# A Minibinder Against a Phage Portal Protein

The starting design was a 63-residue minibinder that rested two helices and their connecting loop against a phage portal protein from Bacillales.

Target sequence: MNLMKLIRNEVATDTSITIIRADQLGKLPPLPYATYKIIGDRKGRGRENLSHIDQPNALIETKSQERNATISFNIYGTSHDNAYEVASQLRKWFEGRGSLFLDSLDVAVASVSDVQNRTTFLVDSYDEKWGFDVIIRYMDMDEYEIDYFDKVEYEITIERE

Starting binder: NELLKGMSEEEIRAKAEENSRMWLAEQERYGEGVKASDFDPDDVFEGFYYSLVGQVKAANAQQ

In silico complex, binder last:
């Protein structure tokens, strides 16, 4: 399950804004819609944690670490005011209603930037564009089974500590 | 829109598929031919699907 898609799907449903993933887009059709792009995803603060669940014939190892992801939203509208209004509505979701949904996923909003005018001048027109960035913090989990032989070796190592 | 009230999930999917297909075709017209790497068709469909779900919910809640 892709966390970014879960977030996009919920905010799109809550706001009725069409939000599409975009990696370095050029000009787009002039309908009101939004794009999202993941511009960073890195280890956060805190160390990687390991935990173990002992079962009769197996040992389950779980690795977890906090990660930070930066999501860049850009809103394209039919007019300057329309794109700004939609960008503001989308931004508010992360400061309000969206926090309940994000909490349910154990996701925290580390920061939400102000809405910025990202409109660019083209040869004979403007690309009406407003946007903002969101930094989220989430826990990256990885789980695998350790077979009997590896379990015995693991237990011997722990006993020496 | 009055046509949004009472839409079934299958009708929503069909509309989202149509919208996403038309949107992708428009992007090809503006690019250097086919730029499939710029858009994931499944993601574009999902973008339209979930926003349409939101629109249908709003329409069903109001007259």
């Amino acid at each position: 399950m892709n966390l970014m898609k879960l977030i996009r799907n919920e905010v799109a449903t809550d706001t009725s804004i069409t939000i599409i993933r975009a990696d370095q887009l050029g000009k787009l059709p002039p309908l009101p819609y939004a794009t999202y792009k993941i511009i960073g995803d890195r280890k956060g603060r805190g160390r990687e944690n390991l935990s173990h669940i002992d079962q009769p014939n197996a040992l389950i190892e779980t690795k977890s670490q906090e990660r930070n992801a930066t999501i860049s939203f850009n809103i394209y509208g039919t007019s300057h005011d329309n794109a700004y209004e939609v960008a503001s509505q989308l931004r508010k979701w992360f400061e309000g209603r969206g926090s309940l949904f994000l909490d349910s996923l154990d996701v925290a909003v580390a920061s939400v930037s102000d809405v910025q005018n990202r409109t660019t001048f083209l040869v004979d027109s403007y690309d009406e564009k407003w946007g903002f960035d969101v930094i989220i913090r989430y826990m990256d989990m990885d789980e695998y089974e350790i077979d009997y032989f590896d379990k015995v070796e693991y237990e011997i190592t722990i006993e020496r500590e | 829109n009055e046509l949004l009230k009472g839409m079934s999930e299958e009708e929503i999917r069909a509309k989202a598929e149509e919208n996403s297909r038309m949107w992708l075709a428009e992007q090809e017209r503006y690019g250097e031919g086919v730029k499939a790497s710029d858009f994931d068709p499944d993601d574009v469909f999902e973008g339209f699907y979930y926003s349409l779900v939101g629109q249908v919910k709003a329409a069903n809640a109001q007259q």

In the binder's first helix, Trp23 lay against target Ile20, Leu28 and Tyr33, while Glu26 and Gln27 met target Pro29. The second helix brought Asp43 and Glu46 to a basic patch formed by target Lys5, Arg8 and Arg21, then continued past target Thr13 and Ser16 to Thr18.

All structures and binding effects described here were computed by a predictive model, not measured in a laboratory. Each variant was made from the best design so far and compared with it.

## The two helices

With Asp43Glu + Ser51Glu, predicted affinity fell sharply, and no reliable pose emerged. Binder Asp43 had formed a salt bridge with target Arg8 and hydrogen bonds to target Tyr36 and the Arg21 backbone; binder Ser51 had hydrogen-bonded to target Thr18. Glutamate may have been too long for either site.

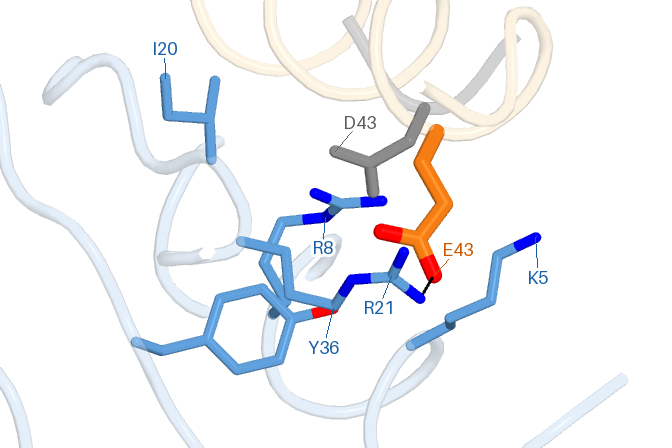
Asp43Glu beside target Arg8, Arg21 and Tyr36, with the old side chain gray, the new one orange and target residues blue. Each close-up shows one of several predicted models, with close polar atoms joined by dashes; only those that persist from model to model count as bonds in the text.

Tyr50Gln + Lys57Glu ranked far lower and could not be placed with confidence. Binder Tyr50 had rested on target Asn9, whereas Lys57 only grazed target Thr13. Losing the ring was a plausible cause, although the charge reversal could also have mattered.

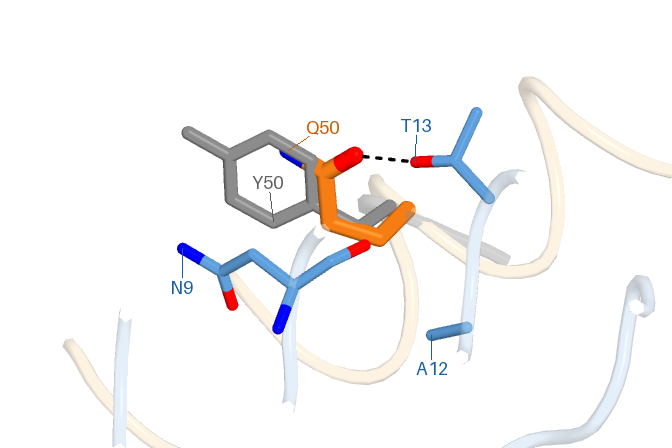
Tyr50Gln near target Asn9, Ala12 and Thr13.

Gln27Met + Asp38Lys was expected to enhance affinity greatly, and became the best design so far. Binder Met27 kept glutamine's contact with target Pro29, Glu26 lost its own, and Lys38 merely brushed target Gln24. Nonpolar methionine may suit the proline ring better than an amide does, but neither mutation was tested alone.

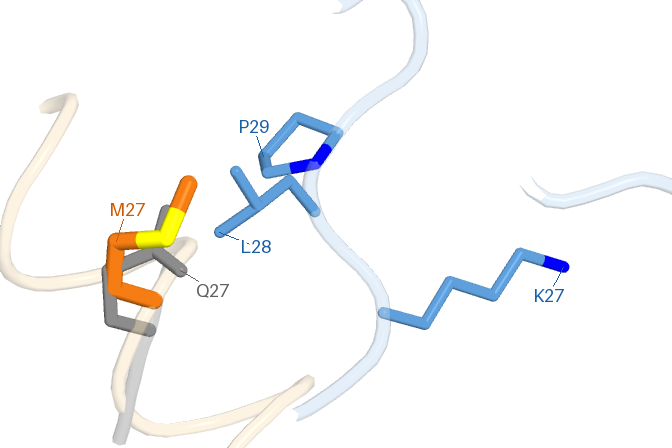
Gln27Met beside target Lys27, Leu28 and Pro29.

The predicted effect of Val44Ile + Ser51Asp was strongly negative, leaving no dependable pose. Binder Val44 had touched target Ile20, and Ser51 had nestled against target Ser16, Ile17 and Thr18. Both acidic replacements of Ser51 had now fared poorly, suggesting a site ill-suited to charge, though each came with another mutation.

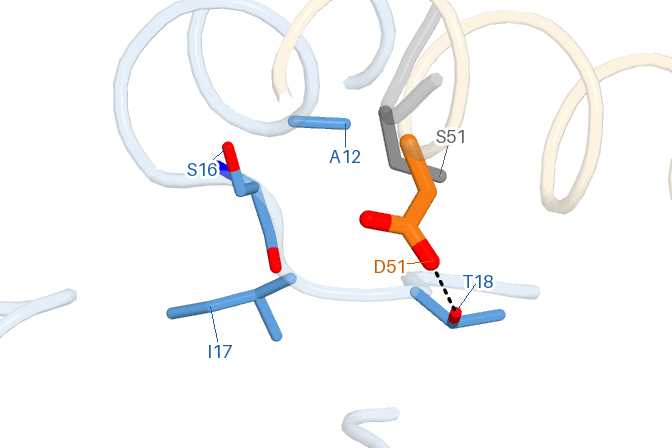
Ser51Asp with target Ser16, Ile17 and Thr18.

## The surface around target Ile20 and Pro29

Tyr30Met + Phe48Trp gave much lower predicted affinity and an uncertain placement. Binder Tyr30 had lain against target Lys27 and Pro29, and Phe48 against target Thr18 and Ile20. Both replacements were hydrophobic, so shape may have been the difficulty: one removed a flat ring and the other enlarged one.

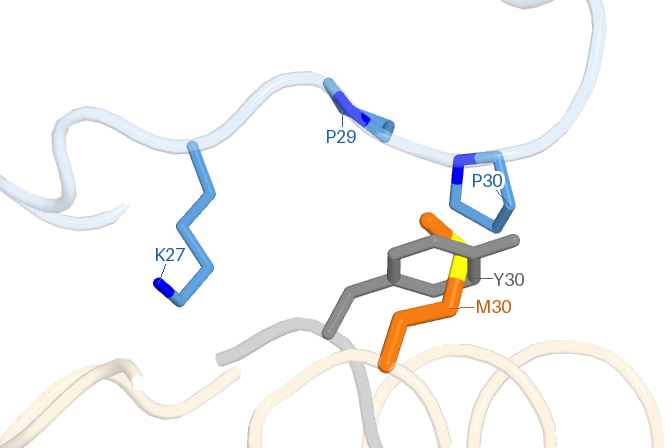
Tyr30Met near target Lys27, Pro29 and Pro30.

Met27Trp + Phe39His was expected to reduce affinity greatly. Binder Met27 had contacted target Pro29, and loop residue Phe39 had covered target Ile20 and Ala22. Crowding by tryptophan, or a polar histidine on a nonpolar surface, could explain why no convincing pose remained.

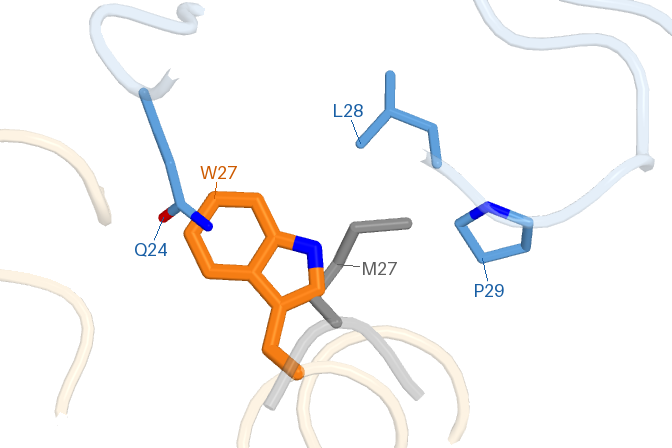
Met27Trp, overlaid on the earlier design's pose, with target Gln24, Leu28 and Pro29.

## The basic patch and its neighbors

For Tyr30Gln + Asp43Gln, predicted affinity fell steeply, and the binding arrangement was unresolved. Neutral glutamine could not reproduce the salt bridge from binder Asp43 to target Arg8. Removing the Tyr30 ring from target Pro29 may have added to the loss.

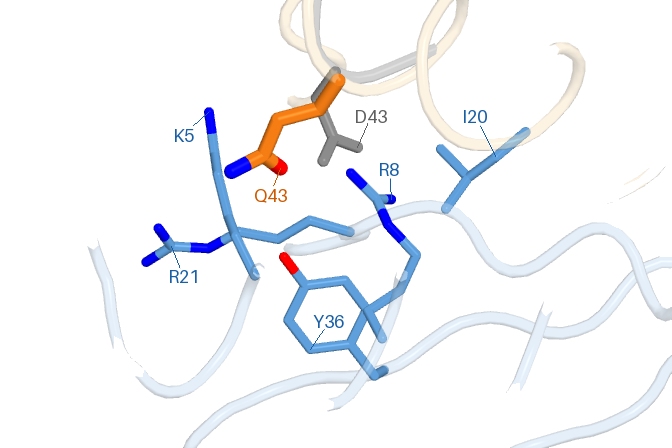
Asp43Gln, overlaid on the earlier design's pose, with target Arg8, Arg21 and Tyr36.

Asp43Gly + Phe48Tyr ranked far lower, again without a trustworthy pose. Glycine removed the carboxylate facing target Arg8 and tends to loosen helices, while tyrosine added a hydroxyl to a ring that had touched target Ile20. Either could have been costly.

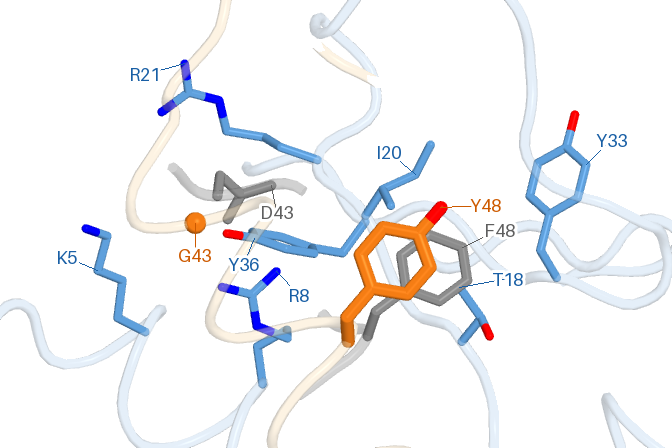
Asp43Gly + Phe48Tyr among target Arg8, Thr18, Ile20 and Arg21.

Met27Gln + Gly47Ala had a large negative predicted effect. Binder residue 27 traded its packing against target Pro29 for a hydrogen bond to the target Lys27 backbone, and Ala47 reached target Ile20. Although binder Asp40 gained a salt bridge to target Arg21, Val44 lost target Ile20 and Trp23 lost target Tyr33. The new contacts apparently did not repay the lost packing; the added methyl may have wedged the surfaces apart.

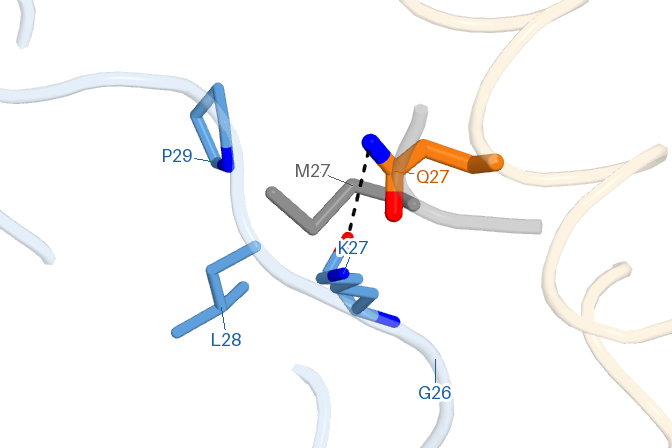
Met27Gln beside target Lys27, Leu28 and Pro29.

## The binder's loop and the surface near target Thr13

Tyr50Phe + Val53Lys left predicted affinity essentially unchanged and was not carried forward. Binder Phe50 preserved the packing against target Asn9 and the backbone hydrogen bond to target Thr13, suggesting that the hydroxyl was dispensable. Lys53 made no steady contact. Elsewhere, binder Tyr30 gained a hydrogen bond to the target Leu28 backbone, while Lys57 approached the like-charged target Arg97.

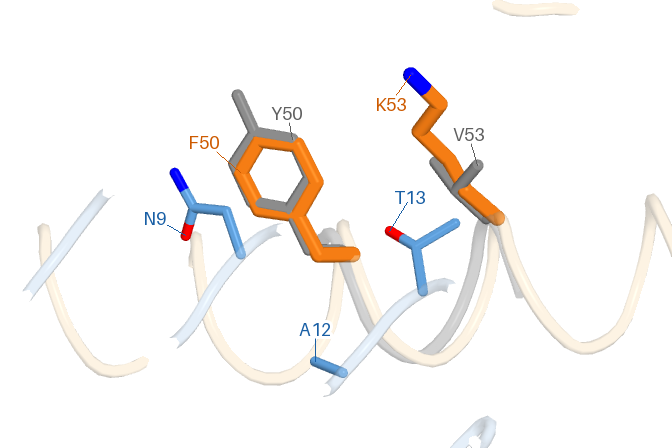
Tyr50Phe + Val53Lys near target Asn9, Ala12 and Thr13.

With Lys38Asp + Tyr50Phe, predicted affinity rose, making this the best design so far. Binder Phe50 retained tyrosine's contacts, and the restored Asp38 settled against target Gln24. In the same loop, Glu32 gained a backbone-to-backbone hydrogen bond with target Lys27 and Val34 met target Gly26, although Phe39 left target Ile20. A better-seated loop may explain the gain, but neither mutation was isolated.

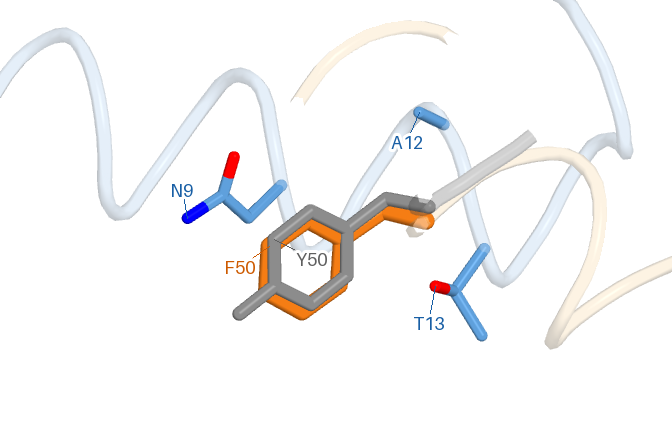
Tyr50Phe with target Asn9, Ala12 and Thr13.

Gly31Met + Gly54Glu ranked far lower and yielded no reliable complex. Binder Gly31 had skimmed target Lys27 and Pro29, and the Gly54 backbone had hydrogen-bonded to target Ser16. Glycine permits tight turns and close approaches, which larger side chains may have prevented.

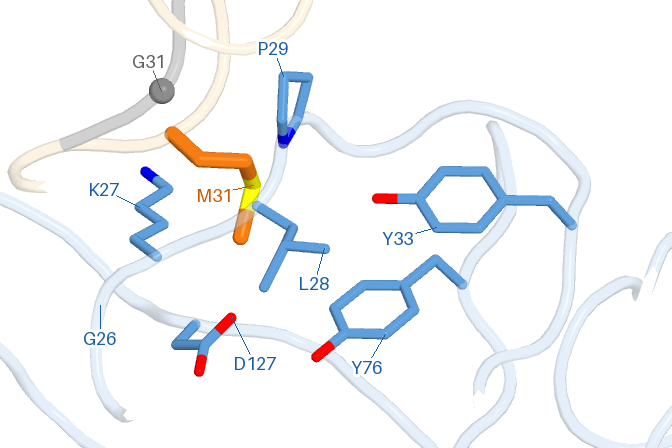
Gly31Met, overlaid on the earlier design's pose, near target Lys27, Leu28 and Pro29.

Predicted affinity was much lower for Glu26Asn + Phe50Gln, whose placement was uncertain. Binder Glu26 had leaned on target Leu31, and Phe50 on target Asn9. Tyrosine and phenylalanine were both accommodated at position 50, whereas both glutamine variants fared badly, suggesting a preference for a ring without proving it.

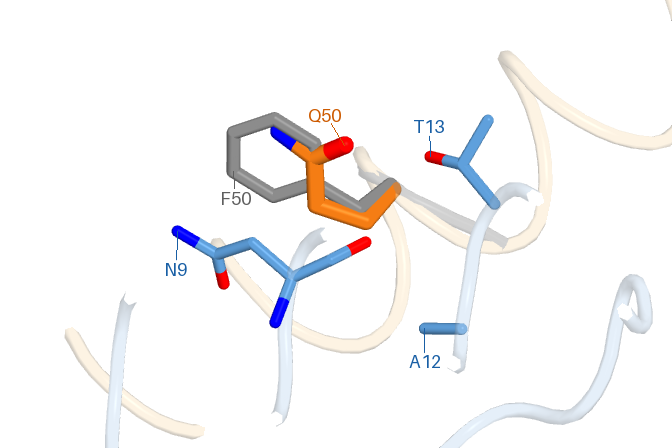
Phe50Gln, overlaid on the earlier design's pose, beside target Asn9, Ala12 and Thr13.

## The nonpolar and acidic faces of the helices

Trp23Val + Met27Glu was expected to reduce affinity substantially, and the binder shifted. Its residue 23 left target Ile20 and Tyr33 for Leu25 and Pro29, while Glu27 found no steady partner in place of target Leu28 and Pro29. Binder Asp38 and Asp40 gained polar contacts, but Glu32 lost its backbone bond to target Lys27. Shrinking one hydrophobic side chain and charging another probably undermined this face.

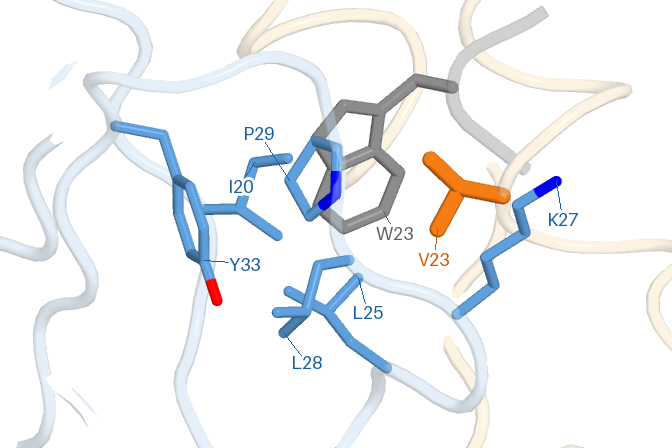
Trp23Val among target Ile20, Leu25, Pro29 and Tyr33.

The predicted effect of Asp43Glu + Glu46Leu was strongly negative. Binder Leu46 gave up the salt bridges to target Lys5 and Arg8. Glu43 paired with both, but lost aspartate's hydrogen bond to the target Arg21 backbone. Binder Asp38 also lost target Gln24, and Gly54 its bond to target Ser16. The exact placement of the acids seemed to matter.

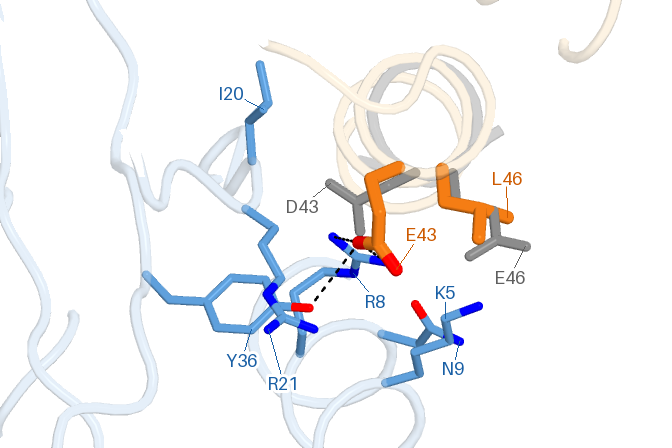
Asp43Glu + Glu46Leu facing target Lys5, Arg8, Arg21 and Tyr36.

Asp43Glu + Gly54Tyr ranked far lower, with no credible pose. It lengthened the acid facing target Arg8 and Arg21 and added a bulky ring where the binder's backbone had bonded to target Ser16. Either change might have obstructed a close fit.

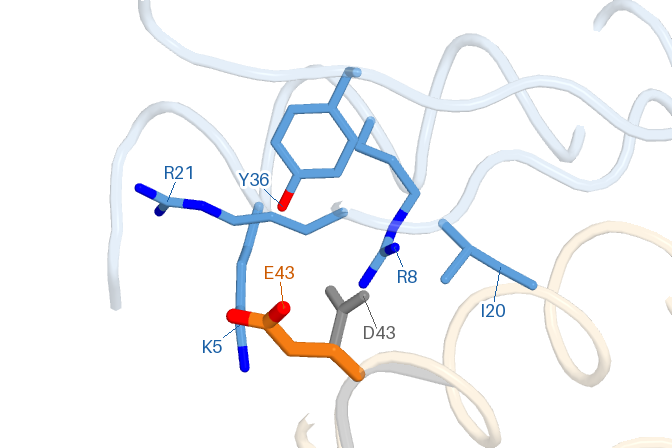
Asp43Glu, overlaid on the earlier design's pose, with target Arg8, Arg21 and Tyr36.

## The whole interface

The overall best design came from the Lys38Asp + Tyr50Phe variant. Because position 38 had reverted, it differed from the start only by Gln27Met + Tyr50Phe. Its interface was modelled confidently, and its predicted affinity was far higher than the starting design's.

Final binder: NELLKGMSEEEIRAKAEENSRMWLAEMERYGEGVKASDFDPDDVFEGFYFSLVGQVKAANAQQ

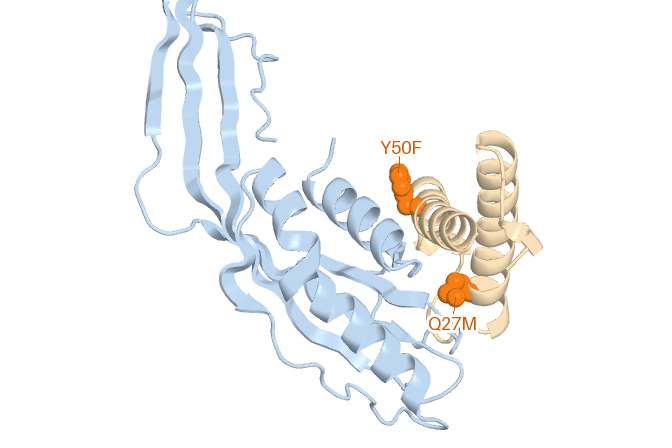
The final complex, with the target pale blue, the binder pale orange and side chains that differ from the start as orange spheres.

Since mutations came in pairs, the preferences of individual positions remained inferences. On the binder's first helix, the predictions favored tryptophan at 23, methionine at 27 and tyrosine at 30, covering target Ile20, Tyr33, Leu28 and Pro29. In the loop, they favored Asp38 and Phe39 beside target Gln24. On the second helix, they favored a short acid at 43 and glutamate at 46 for the basic patch, phenylalanine at 48 against target Thr18 and Ile20, an aromatic ring at 50 against target Asn9, and a small serine at 51 for target Thr18.

The predictions argued against polar or very bulky residues at binder position 27, larger rings at 48, acids at 51, removing the acids at 43 and 46, and adding side chains to the glycines at 31, 47 and 54.